Student: This Hemolysin sequence from Pseudomonadota is rich in asparagine, glutamine and glycine. How does a nanobody grip a surface whose polar groups already hydrogen-bond with water?

The target: MSHNQYQQFNVGPGGALLNNSATLVNTQLAGYISGNPNLKNGSARIILNEVTQPNPSQLRGYLEVAGQRAQVVIANPWGITCSGCGFINTPQATLTTARRN

The starting nanobody: QVQLQESGGGSVQAGGSLRLSCVASGSFFSNLNFDWYRQAPGKQRELVAGIRSDGDTYYGDFVKGRFTISRDNAKNTVYLQMDSLKPEDTAVYYCAAYREHGGLIDLDYWGHGTQVTVSS

Predicted starting complex, target first:
Amino acid sequence: MSHNQYQQFNVGPGGALLNNSATLVNTQLAGYISGNPNLKNGSARIILNEVTQPNPSQLRGYLEVAGQRAQVVIANPWGITCSGCGFINTPQATLTTARRN
Amino acid sequence: QVQLQESGGGSVQAGGSLRLSCVASGSFFSNLNFDWYRQAPGKQRELVAGIRSDGDTYYGDFVKGRFTISRDNAKNTVYLQMDSLKPEDTAVYYCAAYREHGGLIDLDYWGHGTQVTVSS
């Protein structure tokens, strides 16, 4: 599991990528991108994205997992809004306002 | 909150050179990765080159050693040196920036583009 913490987590109309590849990879949204240097032990099967500041998430475009297909979790206690959002290369996307504690 | 401004485009004869610049403002430059893309009329956007925050570079296959990407963190600028230009390189060239904070890449940080025209 990859566990990432953010002050804010948003996806604009242009979309966003979660880079789950250790090497150069082709993506639907952006073509080729370089590998993620933080994947020291390879790709994750679950990508947890936790918002730790009081910034509600706005999802206004597609979120693509680049590389190895993975489950996506977005956790934001301050709220998550989907307006024209979508997901690419993930078997399951979970949007939750549950706290970790 | 990154603003990107490309410059250095123009017209040049085949075999000539151009140097594109992309100046980033409004964010920490040193934590950003940058890509150059190009798009000709009626064609799909394609990756030209990219440079990561650690200095690693990568290139599209069509580049074949003719272009060099670099960055100057002190000037908040990314460069694309384009040598041995061909008419097929005619396109609008876009700079794009993204953060690798947790692997998240935000695709809304694009410049407005700069035109490159290569005449035979």

Tutor: It must repay the cost of displacing that water, and the starting design has no reliably predicted pose. All structures and effects of edits here are computed, not measured. Numbering runs sequentially along each chain, without an antibody scheme, and each variant is compared with the parent sequence, the best design so far.

Student: Should I prioritize L107→A, in the binder's CDR3 loop?

Tutor: L107 has no assignable contacts yet. Deprioritize the edit; predicted binding falls. The variant also lacks a dependable pose, so contacts cannot explain the loss.

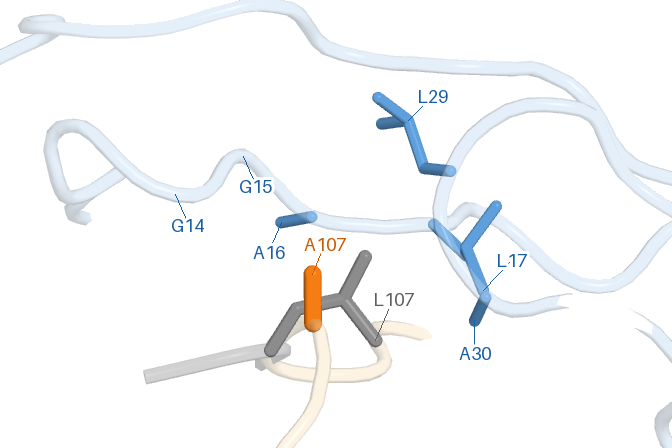
L107→A near target A16, L17 and L29, with the old side chain gray, the new one orange and target residues blue. Throughout, dashed lines are the polar contacts of just the one model drawn; only those that persist from model to model count as bonds in the text.

Student: Is G103→Y, also in CDR3, favorable or unfavorable?

Tutor: Neither; it looks neutral in the prediction and is not kept. Yet a pose emerges: Y103 lies against target S2, N4, L18, N19, N20, L39 and I47, pairing its backbone with that of N19. Why this brings no gain is unclear.

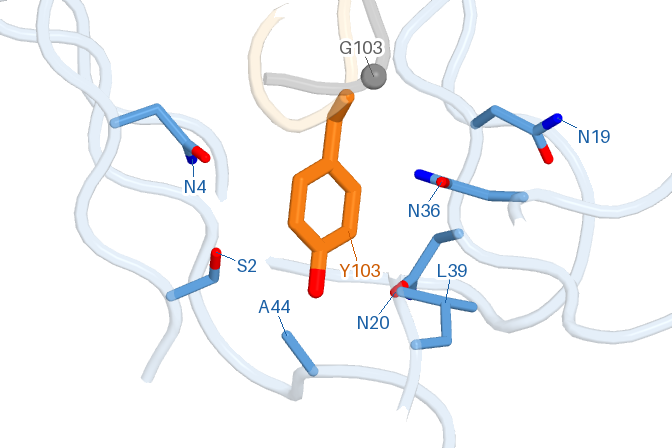
G103→Y among target S2, N4, N19, N20 and L39.

Student: What's the verdict on R52→K in CDR2, with E100→K and I105→F in CDR3?

Tutor: Unfavorable: weaker predicted binding. With simultaneous edits and no trustworthy pose, none can be singled out.

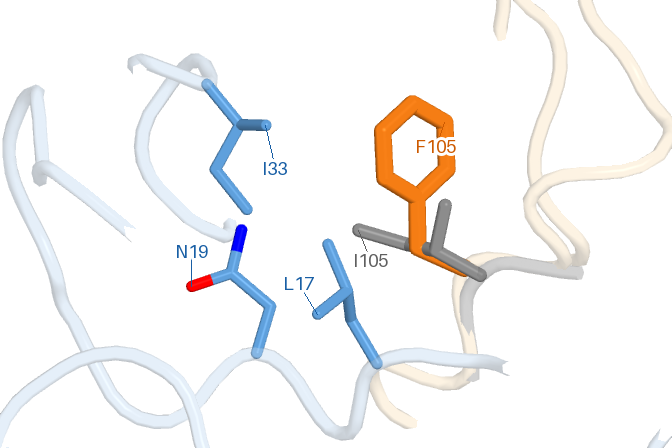
I105→F beside target L17, N19 and I33.

Student: Does I105→V alone represent an improvement?

Tutor: No; modelled binding is neither better nor worse, and the pose remains uncertain. Shortening this side chain by one carbon seems to matter little.

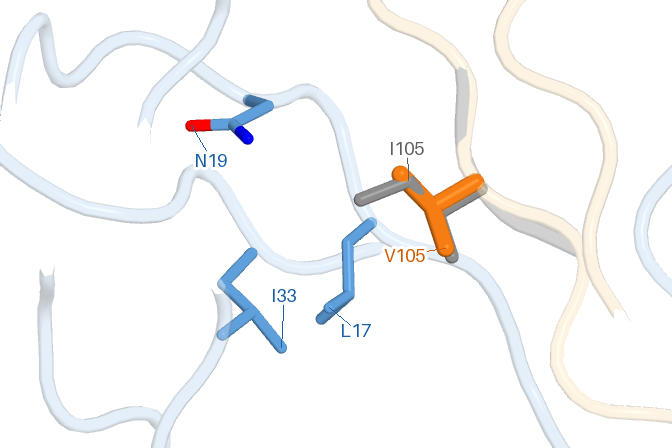
I105→V beside target L17, N19 and I33.

Student: Suppose I105→D were introduced. What would happen?

Tutor: Binding is predicted to weaken. Since valine is tolerated, the negative charge may be unwelcome, though there is no reliable pose to show why.

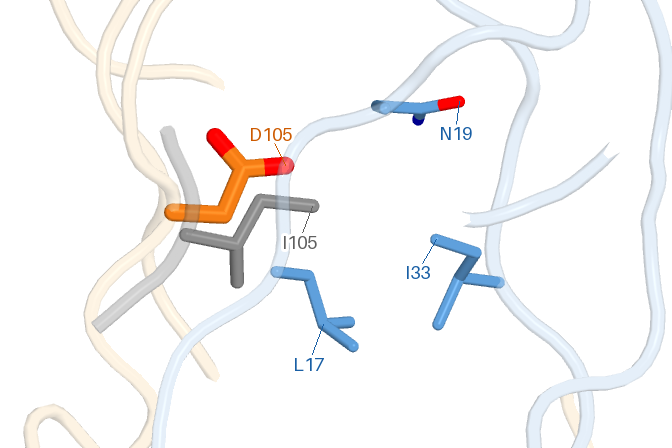
I105→D beside target L17, N19 and I33.

Student: Do R52→Y, E100→L and G103→Y together make the binder stick better?

Tutor: Yes, they improve predicted binding, and this becomes the parent sequence. Y52 hydrogen-bonds to target S34, and L100 rests on target N36 and P37. Y103 occupies the same niche as before, pairing with the backbone of target N19 and now hydrogen-bonding to target S2. Tyrosine 103 alone is neutral, so one or both companion edits probably contribute, perhaps because uncharged side chains are cheaper to bury.

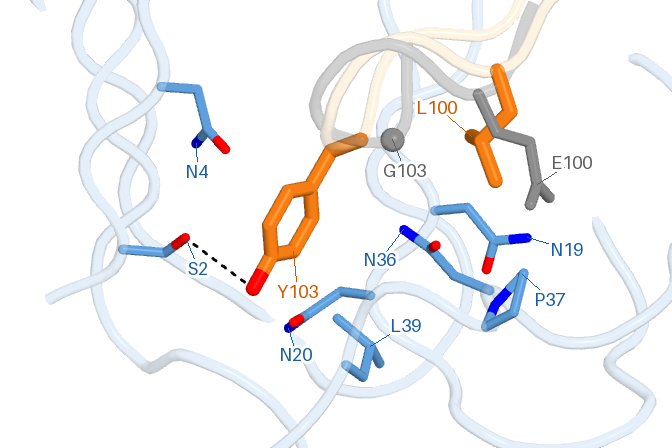
G103→Y and E100→L with target S2, N19, N36 and P37.

Student: Should I prioritize D108→Y in CDR3?

Tutor: D108 touches target G12 and hydrogen-bonds to the backbone of target G14. There is no particular reason to; predicted binding is about unchanged, and the parent sequence stays. Y108 meets target I33, and binder D35, Y37 and Y98 gain hydrogen bonds to target S34. However, binder L107 loses its hold on target G15 and A16, so gains and losses may cancel.

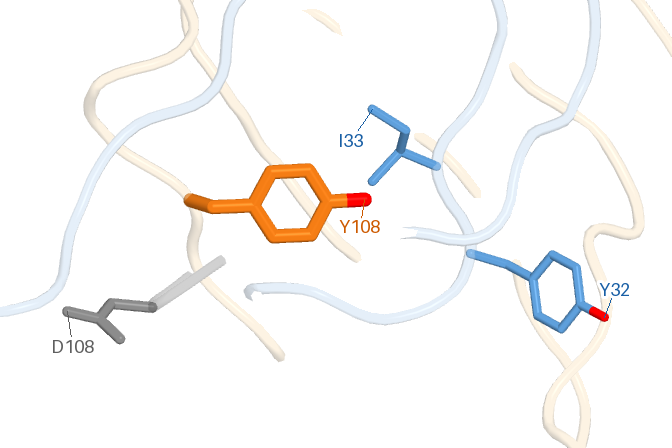
D108→Y near target Y32 and I33, with the old binder laid onto the new pose.

Student: Are the CDR3 edits H101→Y, Y103→H and D108→T favorable or unfavorable together?

Tutor: H101 engages target Q5 and Y6, Y103 fills its niche, and D108 touches target G12 and G14. The combination is predicted to be strongly unfavorable, and no credible pose remains. Histidine may fill the tyrosine's niche poorly, but any of these edits could be responsible.

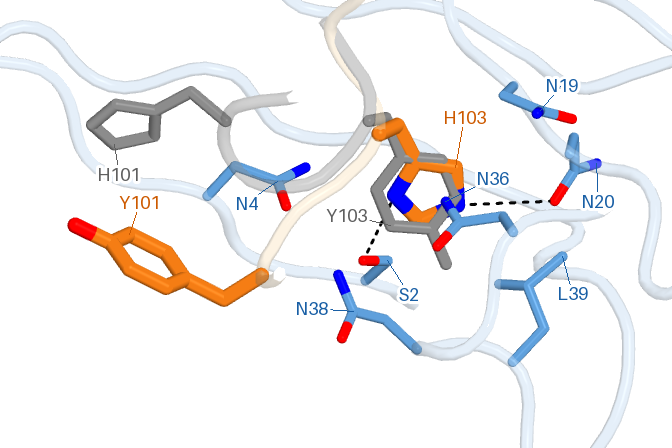
Y103→H and H101→Y near target S2, N4, N19 and N38.

Student: What's the verdict on Y52→S with the CDR3 edits G102→S and L104→A?

Tutor: Y52 hydrogen-bonds to target S34, the G102 backbone bonds to target N36 and N38, and L104 nestles among target Y6, F9 and L18. Unfavorable: much weaker predicted binding, with no settled pose. Trimming leucine away from that hydrophobic cluster is a plausible cause, though it is not isolated.

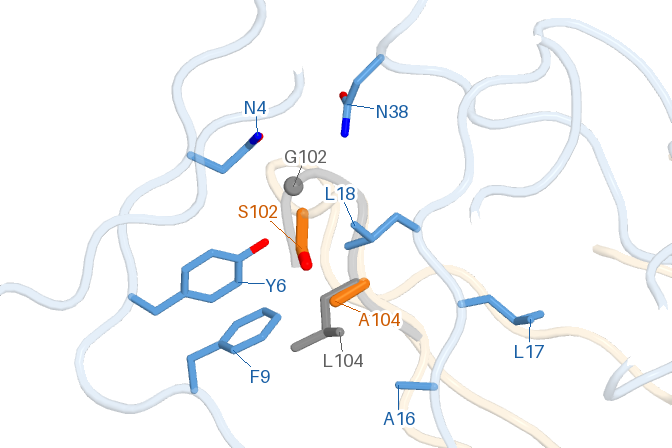
L104→A and G102→S near target Y6, F9, L18 and N38.

Student: Does I105→R represent an improvement?

Tutor: I105 pairs its backbone with that of target L17. Yes, a predicted improvement, and it is carried forward. Arginine keeps the pairing and also lies against target L17 and I33. Elsewhere, binder L47 reaches target L24 and Y98 bonds to target S34, while L107 trades several contacts for one with target G14. Arginine's long hydrocarbon stem probably covers nonpolar surface while its charge stays in water, which short aspartate could not manage.

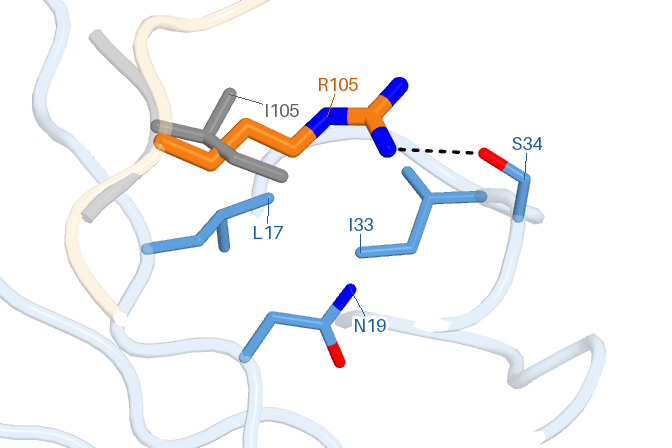
I105→R with target L17, N19, I33 and S34.

Student: Suppose D108→Y were introduced into this parent sequence. What would happen?

Tutor: Here D108 has no consistent partner on the target. Binding is predicted to improve greatly, and the edit is kept. Y108 leans on target I33 and hydrogen-bonds to the backbone of target S34. Binder R105 adds contact with target N19, and L107 shifts from target G14 to L29. The same edit is neutral in the earlier background; now aspartate apparently has little to give up, and R105 and Y108 can share target I33.

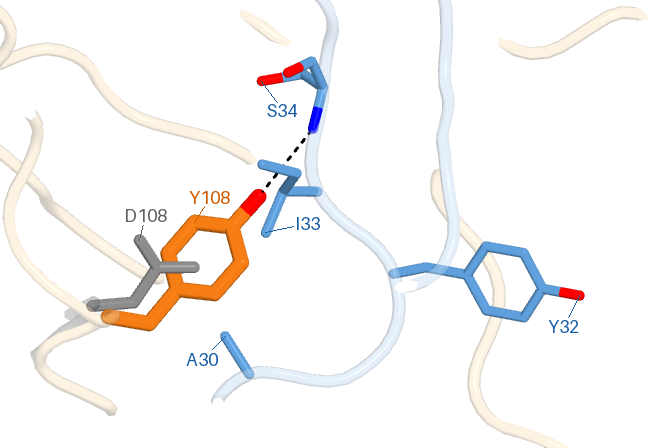
D108→Y with target A30, Y32, I33 and S34.

Student: Does L104→P make the binder stick better?

Tutor: L104 sits against target Y6, F9 and L18. No, it makes predicted binding far worse, and the pose becomes unreliable. Proline lacks leucine's reach and constrains the backbone, so it may spoil both the hydrophobic packing and the backbone pairing on either side.

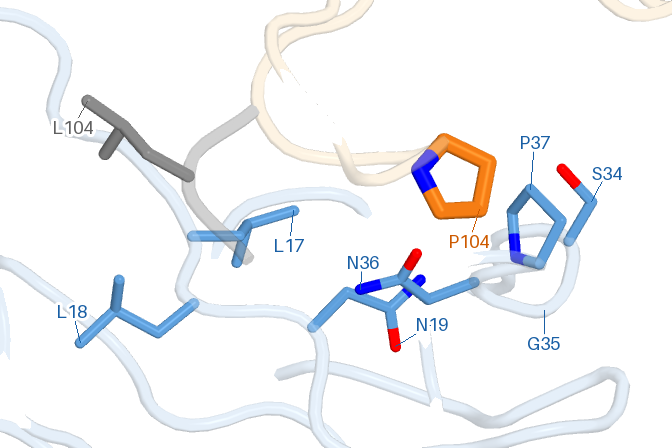
L104→P laid onto the earlier design's pose, near target L17, L18 and N19.

Student: Should I prioritize L104→S, R105→I and Y108→T together?

Tutor: L104 holds that hydrophobic cluster, R105 contacts target L17, N19 and I33, and Y108 contacts target I33 and S34. No, deprioritize them; computed binding falls sharply, leaving no dependable pose. The variant removes two individually helpful residues and makes position 104 polar, so the damage may be shared.

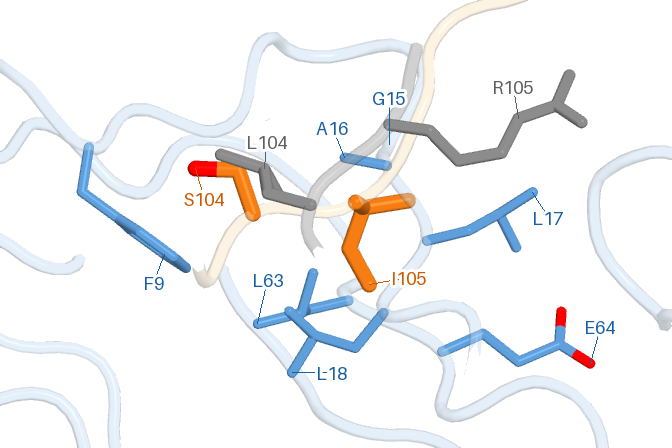
R105→I and L104→S laid onto the earlier design's pose, near target F9, L17 and L18.

Student: Is L107→F favorable or unfavorable?

Tutor: L107 touches target G15, A16, L17 and L29. Neither; the prediction looks neutral, so leucine stays. Phenylalanine also reaches target G14 and A30, and Y108 gains a hydrogen bond to target S34. But binder Y37 loses its bond to target Y32, and R105 leaves target N19, possibly offsetting the gains.

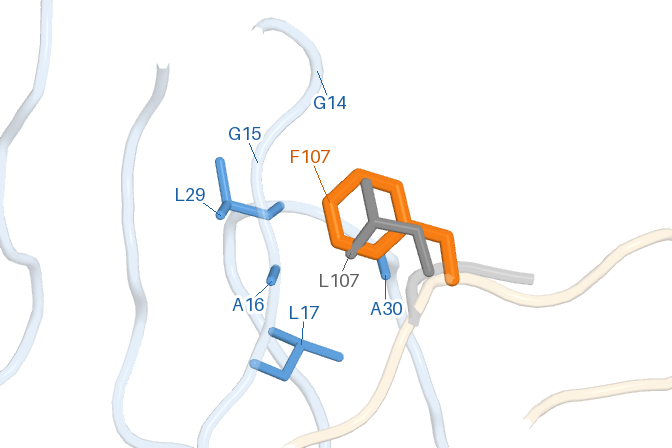
L107→F with target G14, G15, A16, L17, L29 and A30.

Student: What's the verdict on the binder edits L32→Y in CDR1, Y58→F in CDR2 and G102→A?

Tutor: L32 has no lasting target contact, Y58 touches and hydrogen-bonds to target S34, and the G102 backbone bonds to target N36 and N38. Favorable: stronger predicted binding, and all three are kept. A102 retains those bonds while its methyl meets target N4 and Y6. F58 still touches target S34 without the hydrogen bond, and binder Y32 finds no steady partner. Binder L47 gains contact with target S34, while Y52 loses a bond to the backbone of target G35. The methyl may fill a small gap, but no variant isolates it.

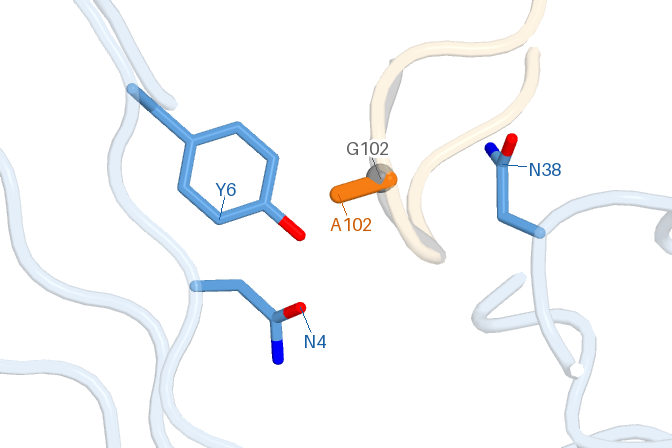
G102→A with target N4, Y6 and N38.

Student: Does Y52→K represent an improvement?

Tutor: Y52 now rests on target P37. No, a predicted regression, so tyrosine stays. Lysine touches the same proline, so the contacts alone do not explain it; an aromatic face may suit the proline ring better than a flexible, charged chain.

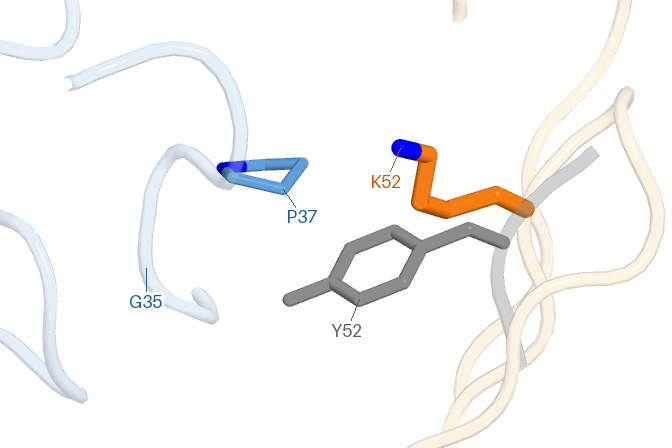
Y52→K beside target G35 and P37.

Student: Which design comes out best overall?

Tutor: The one carrying L32→Y, R52→Y, Y58→F, E100→L, G102→A, G103→Y, I105→R and D108→Y. It has a confidently modelled interface and far better predicted binding than the start.

Its sequence: QVQLQESGGGSVQAGGSLRLSCVASGSFFSNYNFDWYRQAPGKQRELVAGIYSDGDTFYGDFVKGRFTISRDNAKNTVYLQMDSLKPEDTAVYYCAAYRLHAYLRDLYYWGHGTQVTVSS

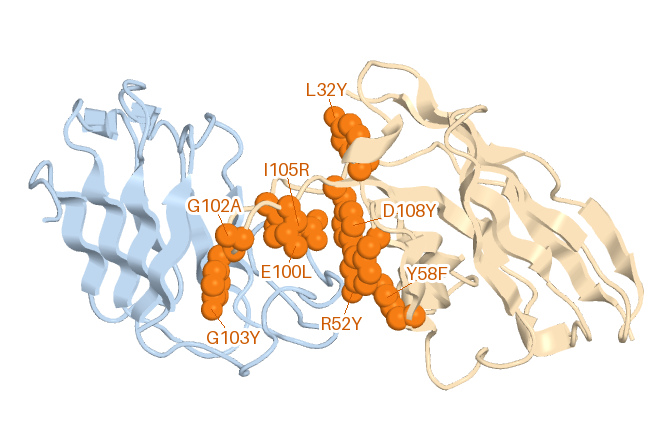
The whole final complex, with the target pale blue, the binder pale orange and side chains that differ from the start as orange spheres.

Student: So what does this target want from a binder?

Tutor: The predictions favor a CDR3 whose backbone pairs with target N19 and L17 through positions 103 and 105, with side chains covering the surface around it. That means tyrosine at 103 in the niche by target L39 and I47, leucine at 104 against target Y6, F9 and L18, and leucine or phenylalanine at 107. The clearest individual gains are long-stemmed arginine at 105 and, once it is present, tyrosine at 108, both on target I33.

They also favor an aromatic residue at 52 against target P37. Leucine at 100 and small alanine at 102 have support only in combinations. Binder H101 hydrogen-bonds to the backbone of target Q5, while D35, Y98 and Y108 give target S34 partners in place of water.

The predictions argue against proline at 104, lysine at 52 and, at least in the starting background, aspartate at 105 or alanine at 107. Small or polar replacements at 104 also look risky, though they appear only alongside other edits.